# Mutating a minibinder against a VOC domain-containing protein

The target is a VOC domain-containing protein.

Target sequence: MKIVVTSILVDDQAKAHAFYHHVLGFEPRHDIPMGKYRWLTLTSPNDPNGVELLLEPDAHPAAKTYKAALKQDGIPATSFGVRDIQAEYERLCKAGVHFTQPPTAMGPVTVAVFDDTCGNLIQIAQRH

Starting binder sequence: GLSYRRKDLTEEEYEAARDFMRRINKLEKEQEKNGKTEESEAKFKRDQDAIVAEMDEAFSDFKYRYVNQ

Structure prediction before any mutation:
Amino acid sequence: MKIVVTSILVDDQAKAHAFYHHVLGFEPRHDIPMGKYRWLTLTSPNDPNGVELLLEPDAHPAAKTYKAALKQDGIPATSFGVRDIQAEYERLCKAGVHFTQPPTAMGPVTVAVFDDTCGNLIQIAQRH
Amino acid sequence: GLSYRRKDLTEEEYEAARDFMRRINKLEKEQEKNGKTEESEAKFKRDQDAIVAEMDEAFSDFKYRYVNQ
Repeated sequence: MKIVVTSILVDDQAKAHAFYHHVLGFEPRHDIPMGKYRWLTLTSPNDPNGVELLLEPDAHPAAKTYKAALKQDGIPATSFGVRDIQAEYERLCKAGVHFTQPPTAMGPVTVAVFDDTCGNLIQIAQRH
Repeated sequence: GLSYRRKDLTEEEYEAARDFMRRINKLEKEQEKNGKTEESEAKFKRDQDAIVAEMDEAFSDFKYRYVNQ
């Protein structure tokens, strides 16, 4: 058994795709029509055959409430690994991304948290 | 076209990203104040789609610019 897809609930797939692709730098992998939604996935540029990130519609009635509760409590939906968190922080700030937490040392890791404009807080982390 | 998979954005790409982020955030704040009517939701969707299309076009033009050099 192998983890091949992980997902983030998003409010609008086209908006999420523009943010995750152009701003964050993930690369499109699949874009398959599925009724009124898309099977829309991305991968890391340096790992094109790795785990796919699915931009999943938050269409289920409970999804919006769940996302709002996590965001209100400052709980990130997920975490992405980065090699140089200070450089990523500076790059994303320059692109206009709103960070709720700047790079902060947390023992063996440094973390930062930003708003993805899709209803989620996202953590990035550098392991030392 | 020839596509460079870069970690860093050009200054023009940064400007497009900042414009996208500012306009999306403003649009969402305005929609939070509106009633959830069919008209307000349809306008929100149209305005959001236009902002996204401008973002996608801006990044397509930058990639094409590299190909022609």

All structures and outcomes here are predictions rather than measurements, and real binding may differ.

## Variant 1

With glutamate in place of the binder's Lys7 and threonine in place of Gln48, the design ranks worse than the start. Loop position 7 only grazes target Arg91 either way. Gln48, on helix 2, hydrogen-bonds to target Asp12 and Lys15, whereas threonine merely rests against Lys15. Its shorter reach probably explains the decline, despite a new contact between binder Val52 and target Ala18.

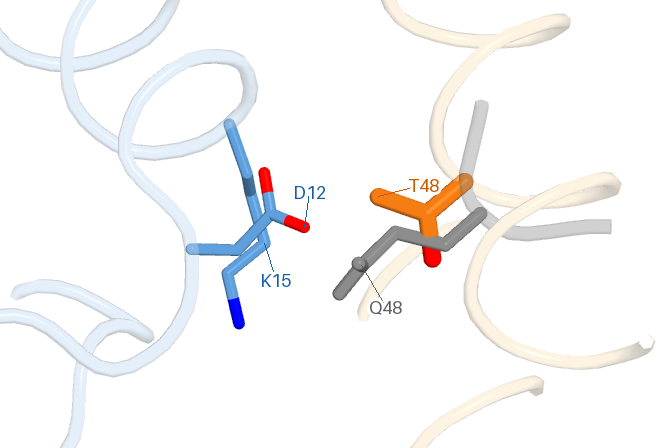
Threonine (orange) in place of Gln48 (gray), with target Asp12 and Lys15 (blue). Dashes in these pictures mark polar contacts in a single prediction; some don't hold up in repeat predictions, and the text doesn't count them.

## Variant 2

Tryptophan in place of Arg6, leucine in place of Met21 and glutamate in place of Asn34 are together predicted to be neutral, so the start remains the baseline. Trp6 adds loop contacts with target Gly25 and Arg91, while position 34 stays unengaged. On helix 1, Leu21 loses target Thr117, and binder Gln48 also drops its hydrogen bond to target Lys15. Gains and losses may cancel.

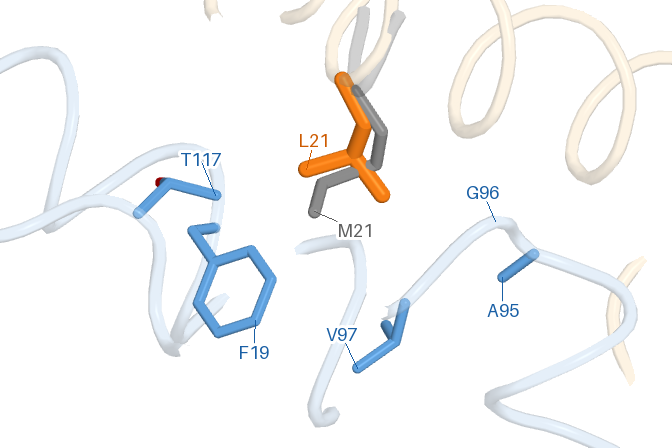
Leucine in place of Met21, with target Phe19, Gly96, Val97 and Thr117.

## Variant 3

The mutations are tryptophan in place of Arg6, leucine in place of Glu41 and threonine in place of Met55, and the modelled interface improves. Arg6 has no lasting partner, but the broad indole lies against target Glu88 and Arg91. On helix 2, position 41 stays off the target and Thr55 loosens the contact with target His22. Binder Phe20 gains target Val23. The loop packing plausibly helps, though no mutation is tested alone. All three carry forward as the new baseline.

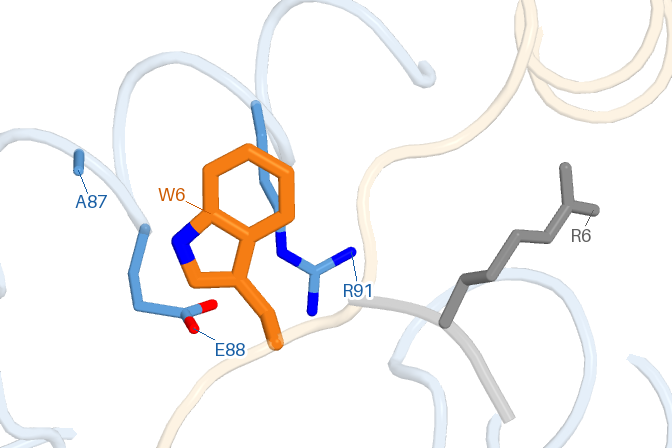
Tryptophan in place of Arg6, with target Glu88 and Arg91 and the old binder overlaid on the new pose.

## Variant 4

Given threonine in place of Glu11 and alanine in place of Ile24, computed binding goes down sharply. Helix 1 loses both Glu11's salt bridge to target Lys94 and Ile24's packing against target Lys15. Threonine lacks the charge and alanine the bulk, and either loss could be responsible.

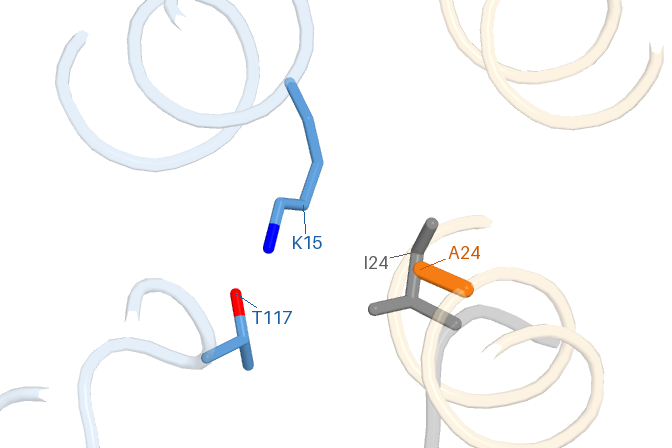
Alanine in place of Ile24, beside target Lys15 and Thr117.

## Variant 5

This variant has tryptophan in place of Tyr4, valine in place of Leu9 and leucine in place of Phe20, and ranks far worse. In the baseline, the two loop residues only skim the target, while Phe20 on helix 1 nestles against target Ala18, Phe19 and Val23. Losing that ring is a reasonable suspect, but the model cannot place this binder reliably.

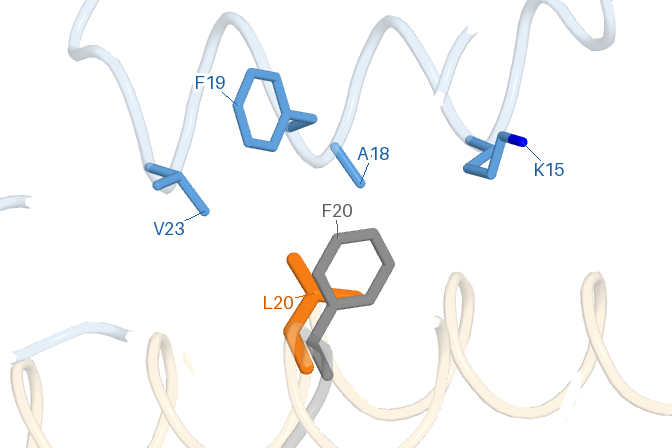
Leucine in place of Phe20, near target Ala18, Phe19 and Val23.

## Variant 6

Aspartate in place of Asn25, phenylalanine in place of Val52 and arginine in place of Phe59 make the design much less likely to bind, by the model. In the baseline, Asn25 brushes target Thr117, Val52 fits against target Ala14 and Lys15, and Phe59 meets target His22. Crowding at 52 or lost aromatic packing at 59 could unsettle helix 2, although there is no dependable pose to check.

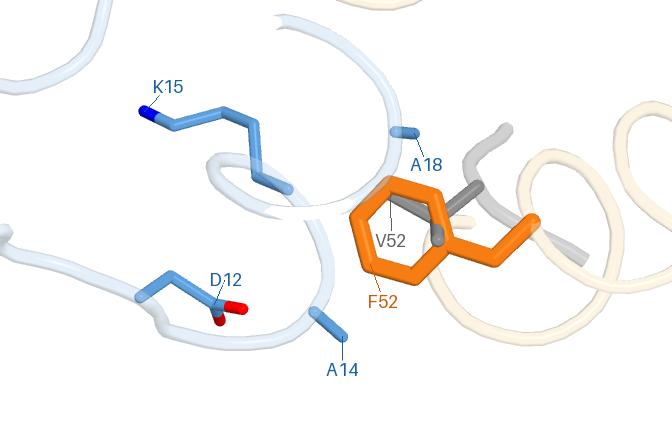
Phenylalanine in place of Val52, with target Ala14, Lys15 and Ala18.

## Variant 7

With glutamate in place of Tyr4 and threonine in place of Met21, the modelled interface deteriorates. Glu4 gains a salt bridge to target Arg83. However, Met21 spans target Phe19, Gly96 and Thr117, and the short threonine reaches only Gly96. The lost hydrophobic packing seems to outweigh what the loop gains.

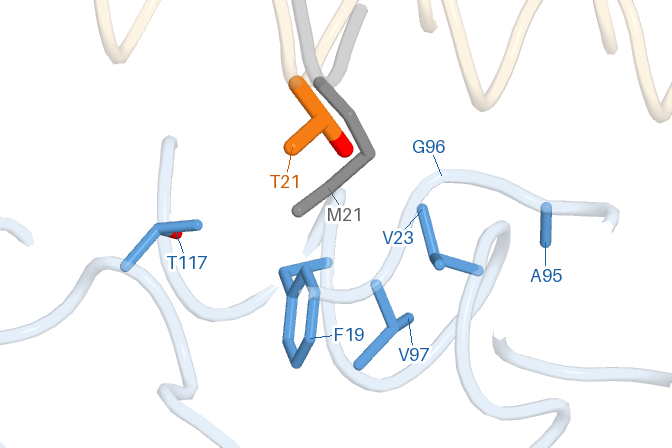
Threonine in place of Met21, among target Phe19, Gly96 and Thr117.

## Variant 8

Glutamate in place of Lys7, asparagine in place of Asp8 and isoleucine in place of Val52 are jointly predicted to be deleterious. In this baseline, Lys7 forms a salt bridge with target Glu27, which the charge reversal removes. Binder Trp6 also trades target Arg91 for Pro45. Position 8 stays unengaged and Ile52 keeps valine's partners, so the altered loop contacts are the likelier cause.

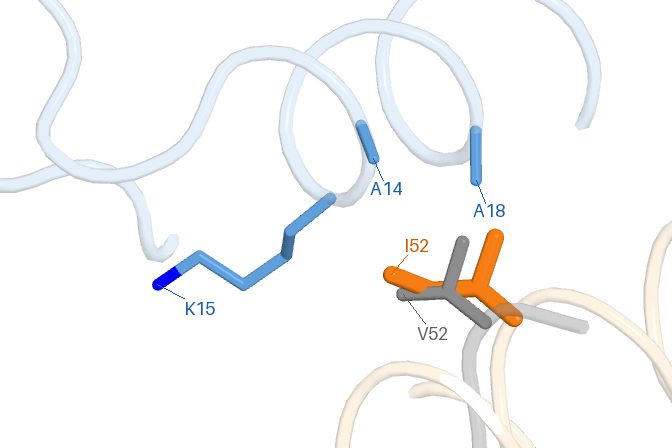
Isoleucine in place of Val52, next to target Ala14, Lys15 and Ala18.

## Variant 9

Here the binder has glutamine in place of Met21, serine in place of Glu28 and arginine in place of Lys45, and computed binding falls steeply. Two salt bridges disappear: Glu28 on helix 1 to target Lys15, and Lys45 on helix 2 to target Asp12, even though arginine keeps the charge. The more polar Gln21 also loses target Thr117. Each may contribute.

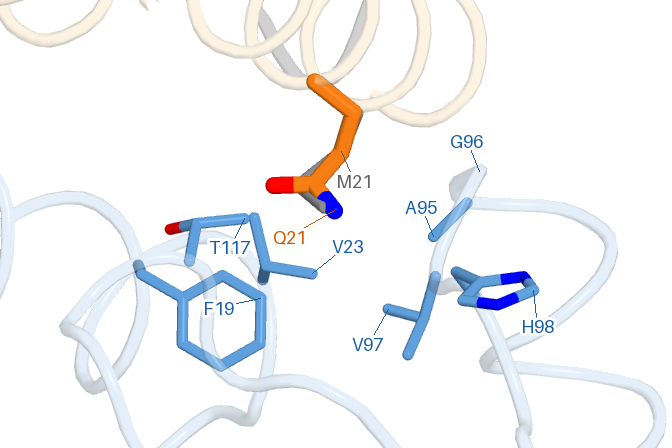
Glutamine in place of Met21, with target Phe19, Gly96 and Thr117.

## Variant 10

Carrying glutamate in place of Tyr14, arginine in place of Glu28 and phenylalanine in place of Asp56, the design ranks far worse. Tyr14, on helix 1, lies against target Arg91, Lys94 and Ala95, and glutamate holds none of them. Binder Glu11 loses its salt bridge too. Arg28 leaves target Lys15 for Asp115, near the like-charged target Lys71, and Phe56 exchanges a hydrogen bond to target His22 for packing. The new contacts apparently cannot compensate.

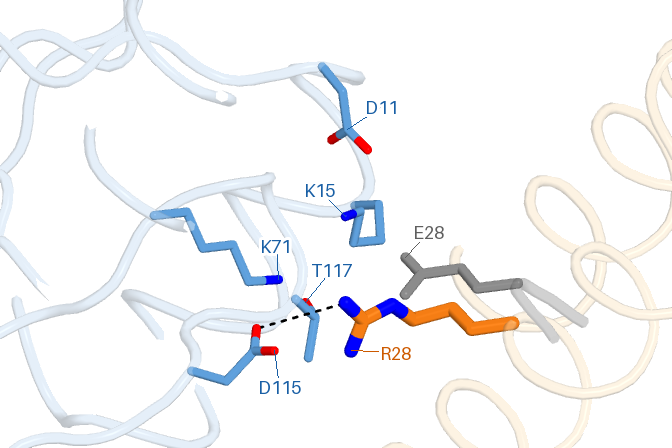
Arginine in place of Glu28, with target Lys15, Lys71, Asp115 and Thr117.

## Variant 11

The combination of tyrosine in place of Arg5, tryptophan in place of Arg18 and aspartate in place of Gln48 is predicted to be strongly deleterious. No trustworthy pose emerges, so any explanation rests on the baseline. There, Arg18 on helix 1 hydrogen-bonds to the backbone of target Lys94, which tryptophan may not manage. Asp48 could also repel target Asp12. Removing the loop's positive charge beside target Arg83 brings no rescue.

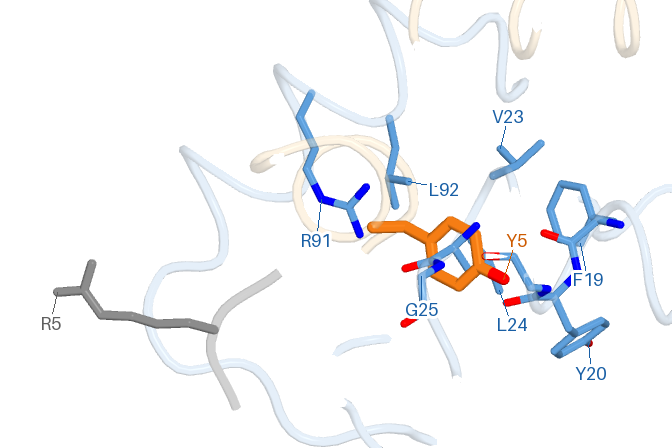
Tyrosine in place of Arg5, overlaid on the earlier pose, with target Leu24, Gly25 and Arg91.

## Variant 12

With leucine in place of Phe20 and aspartate in place of Glu28, the design is less likely to bind, by the model. Leu20 loses target Phe19 and only skims Ala18 and Val23, while Asp28 makes no salt bridge to target Lys15. Both mutations keep the general chemistry but shrink the side chain, suggesting that reach matters.

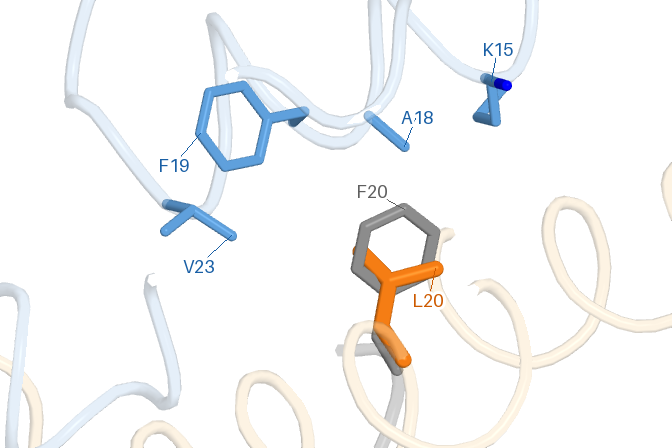
Leucine in place of Phe20, with target Lys15, Ala18, Phe19 and Val23.

## Variant 13

Phenylalanine in place of Leu2 and glutamine in place of Tyr14 send computed binding far down. Phe2 makes only glancing contact with target Glu27, and Gln14 gives up tyrosine's packing. The binder shifts, and its Glu11 parts from target Lys94. The aromatic ring may help seat this end of helix 1.

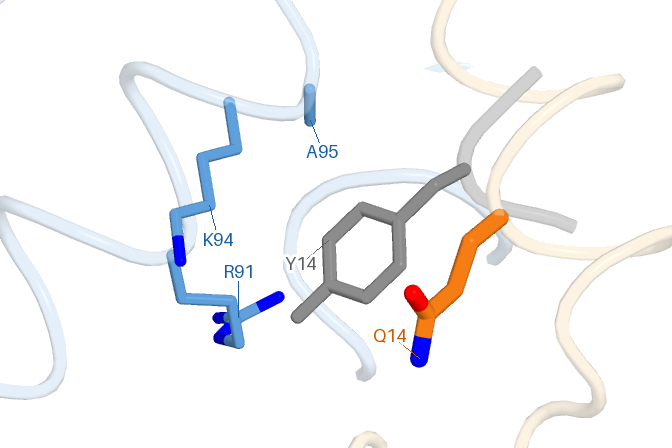
Glutamine in place of Tyr14, beside target Arg91, Lys94 and Ala95.

## Variant 14

With arginine in place of Glu11, asparagine in place of Tyr14 and glutamate in place of Asp49, the modelled interface deteriorates badly. None of the new side chains holds the target. Position 49 no longer sits against the like charge of target Asp12, but that relief is probably small beside losing both the salt bridge and the ring packing at target Lys94.

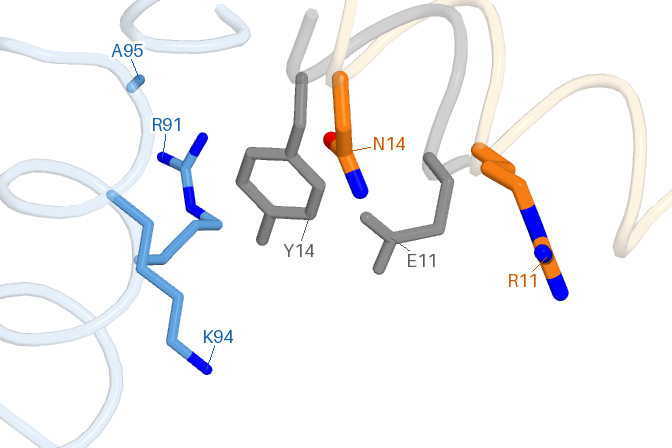
Asparagine in place of Tyr14 and arginine in place of Glu11, with target Arg91, Lys94 and Ala95.

## Variant 15

This variant takes methionine in place of Ala17, alanine in place of Phe20 and tryptophan in place of Gln48, and ranks far worse. Its placement is too uncertain to read contacts from. Ala17 on helix 1 ordinarily sits against target Ala95, where methionine may not fit. Ala20 would leave the hydrophobic patch around target Phe19 underfilled, and Trp48 may forfeit the hydrogen bond to target Asp12.

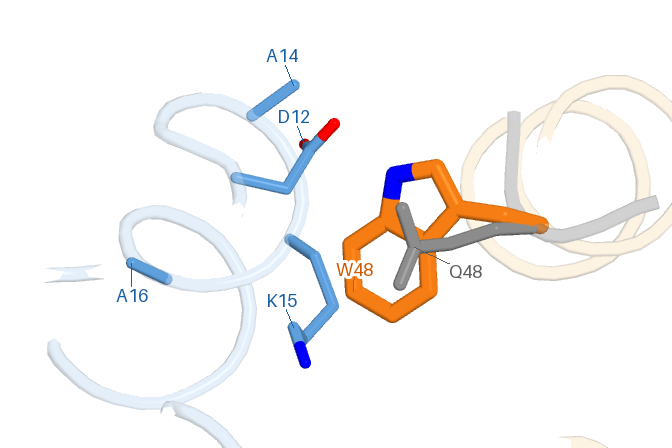
Tryptophan in place of Gln48, overlaid on the earlier pose, with target Asp12 and Lys15.

## Variant 16

Phenylalanine in place of Ala17, tyrosine in place of Ile24 and arginine in place of Gln48 leave the design far less likely to bind, by the model. All three enlarge side chains that already touch the target, and Arg48 would bring positive charge near target Lys15. Crowding and repulsion are plausible, but remain guesses without a reliable complex.

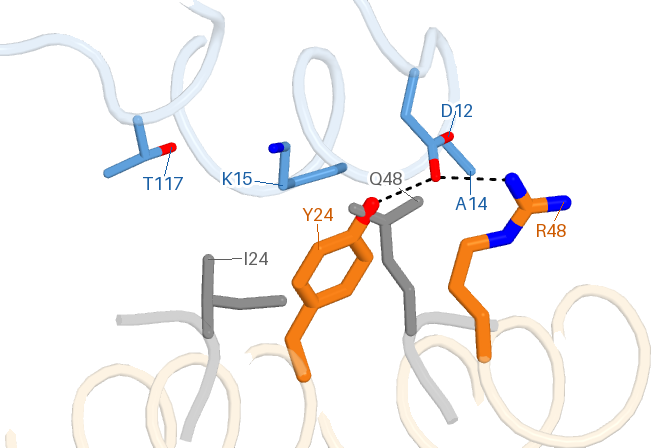
Arginine in place of Gln48 and tyrosine in place of Ile24, with target Asp12, Lys15 and Thr117.

## Variant 17

Together, serine in place of Arg18, phenylalanine in place of Val52 and leucine in place of Phe59 are predicted to be highly deleterious. The model finds no convincing arrangement. Serine is probably too short to reach the backbone of target Lys94. As in variant 6, extra bulk at 52 accompanies loss of the ring against target His22, so these effects cannot be separated.

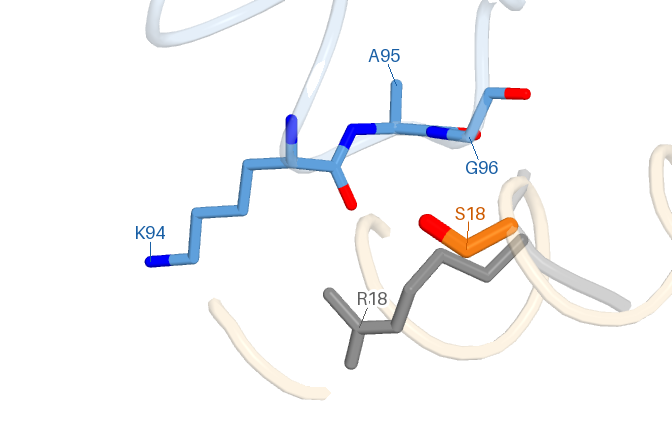
Serine in place of Arg18, overlaid on the earlier pose, with target Lys94, Ala95 and Gly96.

## Variant 18

With aspartate in place of Leu2 and methionine in place of Trp6, computed binding goes up. Leu2 has no stable partner, whereas Asp2 forms a salt bridge with target Arg83. The flexible Met6 gives up target Glu88, keeps Arg91 and adds Gly25, Phe26 and Pro45. Binder Tyr4 now packs against target Arg83, and binder Arg5 no longer crowds that residue's positive charge. Better charge pairing and loop fit may both help, and both mutations are kept.

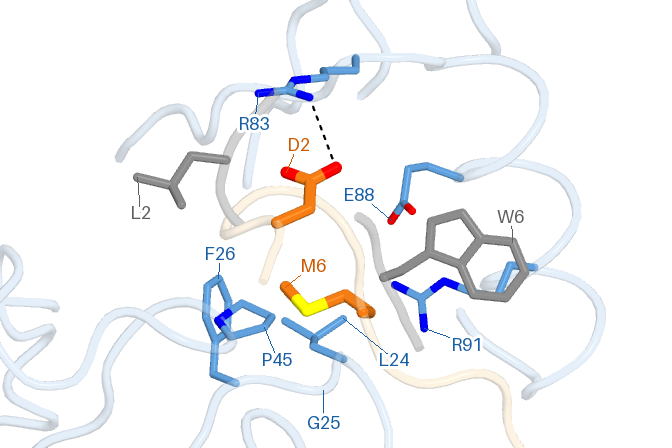
Methionine in place of Trp6 and aspartate in place of Leu2, with target Gly25, Phe26, Pro45, Arg83 and Arg91.

## What the predictions favor

Variant 18 is the best design, ranking far better than the start, with a confidently predicted interface. It differs from the start by Asp2, Met6, Leu41 and Thr55.

Final binder sequence: GDSYRMKDLTEEEYEAARDFMRRINKLEKEQEKNGKTEESLAKFKRDQDAIVAETDEAFSDFKYRYVNQ

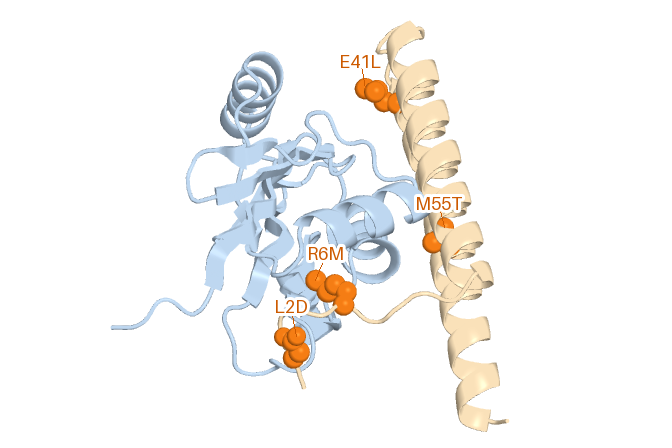
The final complex, with the target pale blue, the binder pale orange and side chains that differ from the start as orange spheres.

Because the mutations come in groups, individual preferences are inferences. Helix 1 appears to carry most of the interface. The predictions favor aromatic rings at binder positions 14 and 20, against target Arg91, Lys94 and Ala95 and the target's Phe19 patch respectively. Alongside them go a small residue at 17, a long hydrophobic one at 21 and isoleucine at 24.

Polar binder residues seem to need both the right chemistry and enough reach: Glu11 and Arg18 for target Lys94, Glu28 for target Lys15, and Lys45 and Gln48 for target Asp12. Helix 2 also keeps a compact Val52, with Asp56 and Phe59 meeting target His22.

The binder's N-terminal loop seems to offer the most room for predicted gains, with an acid at 2 facing target Arg83, a flexible hydrophobic side chain at 6, and Lys7 retained. The predictions disfavor removing the interface rings, shortening or reversing salt-bridge partners, and adding bulk where the helices already meet the target.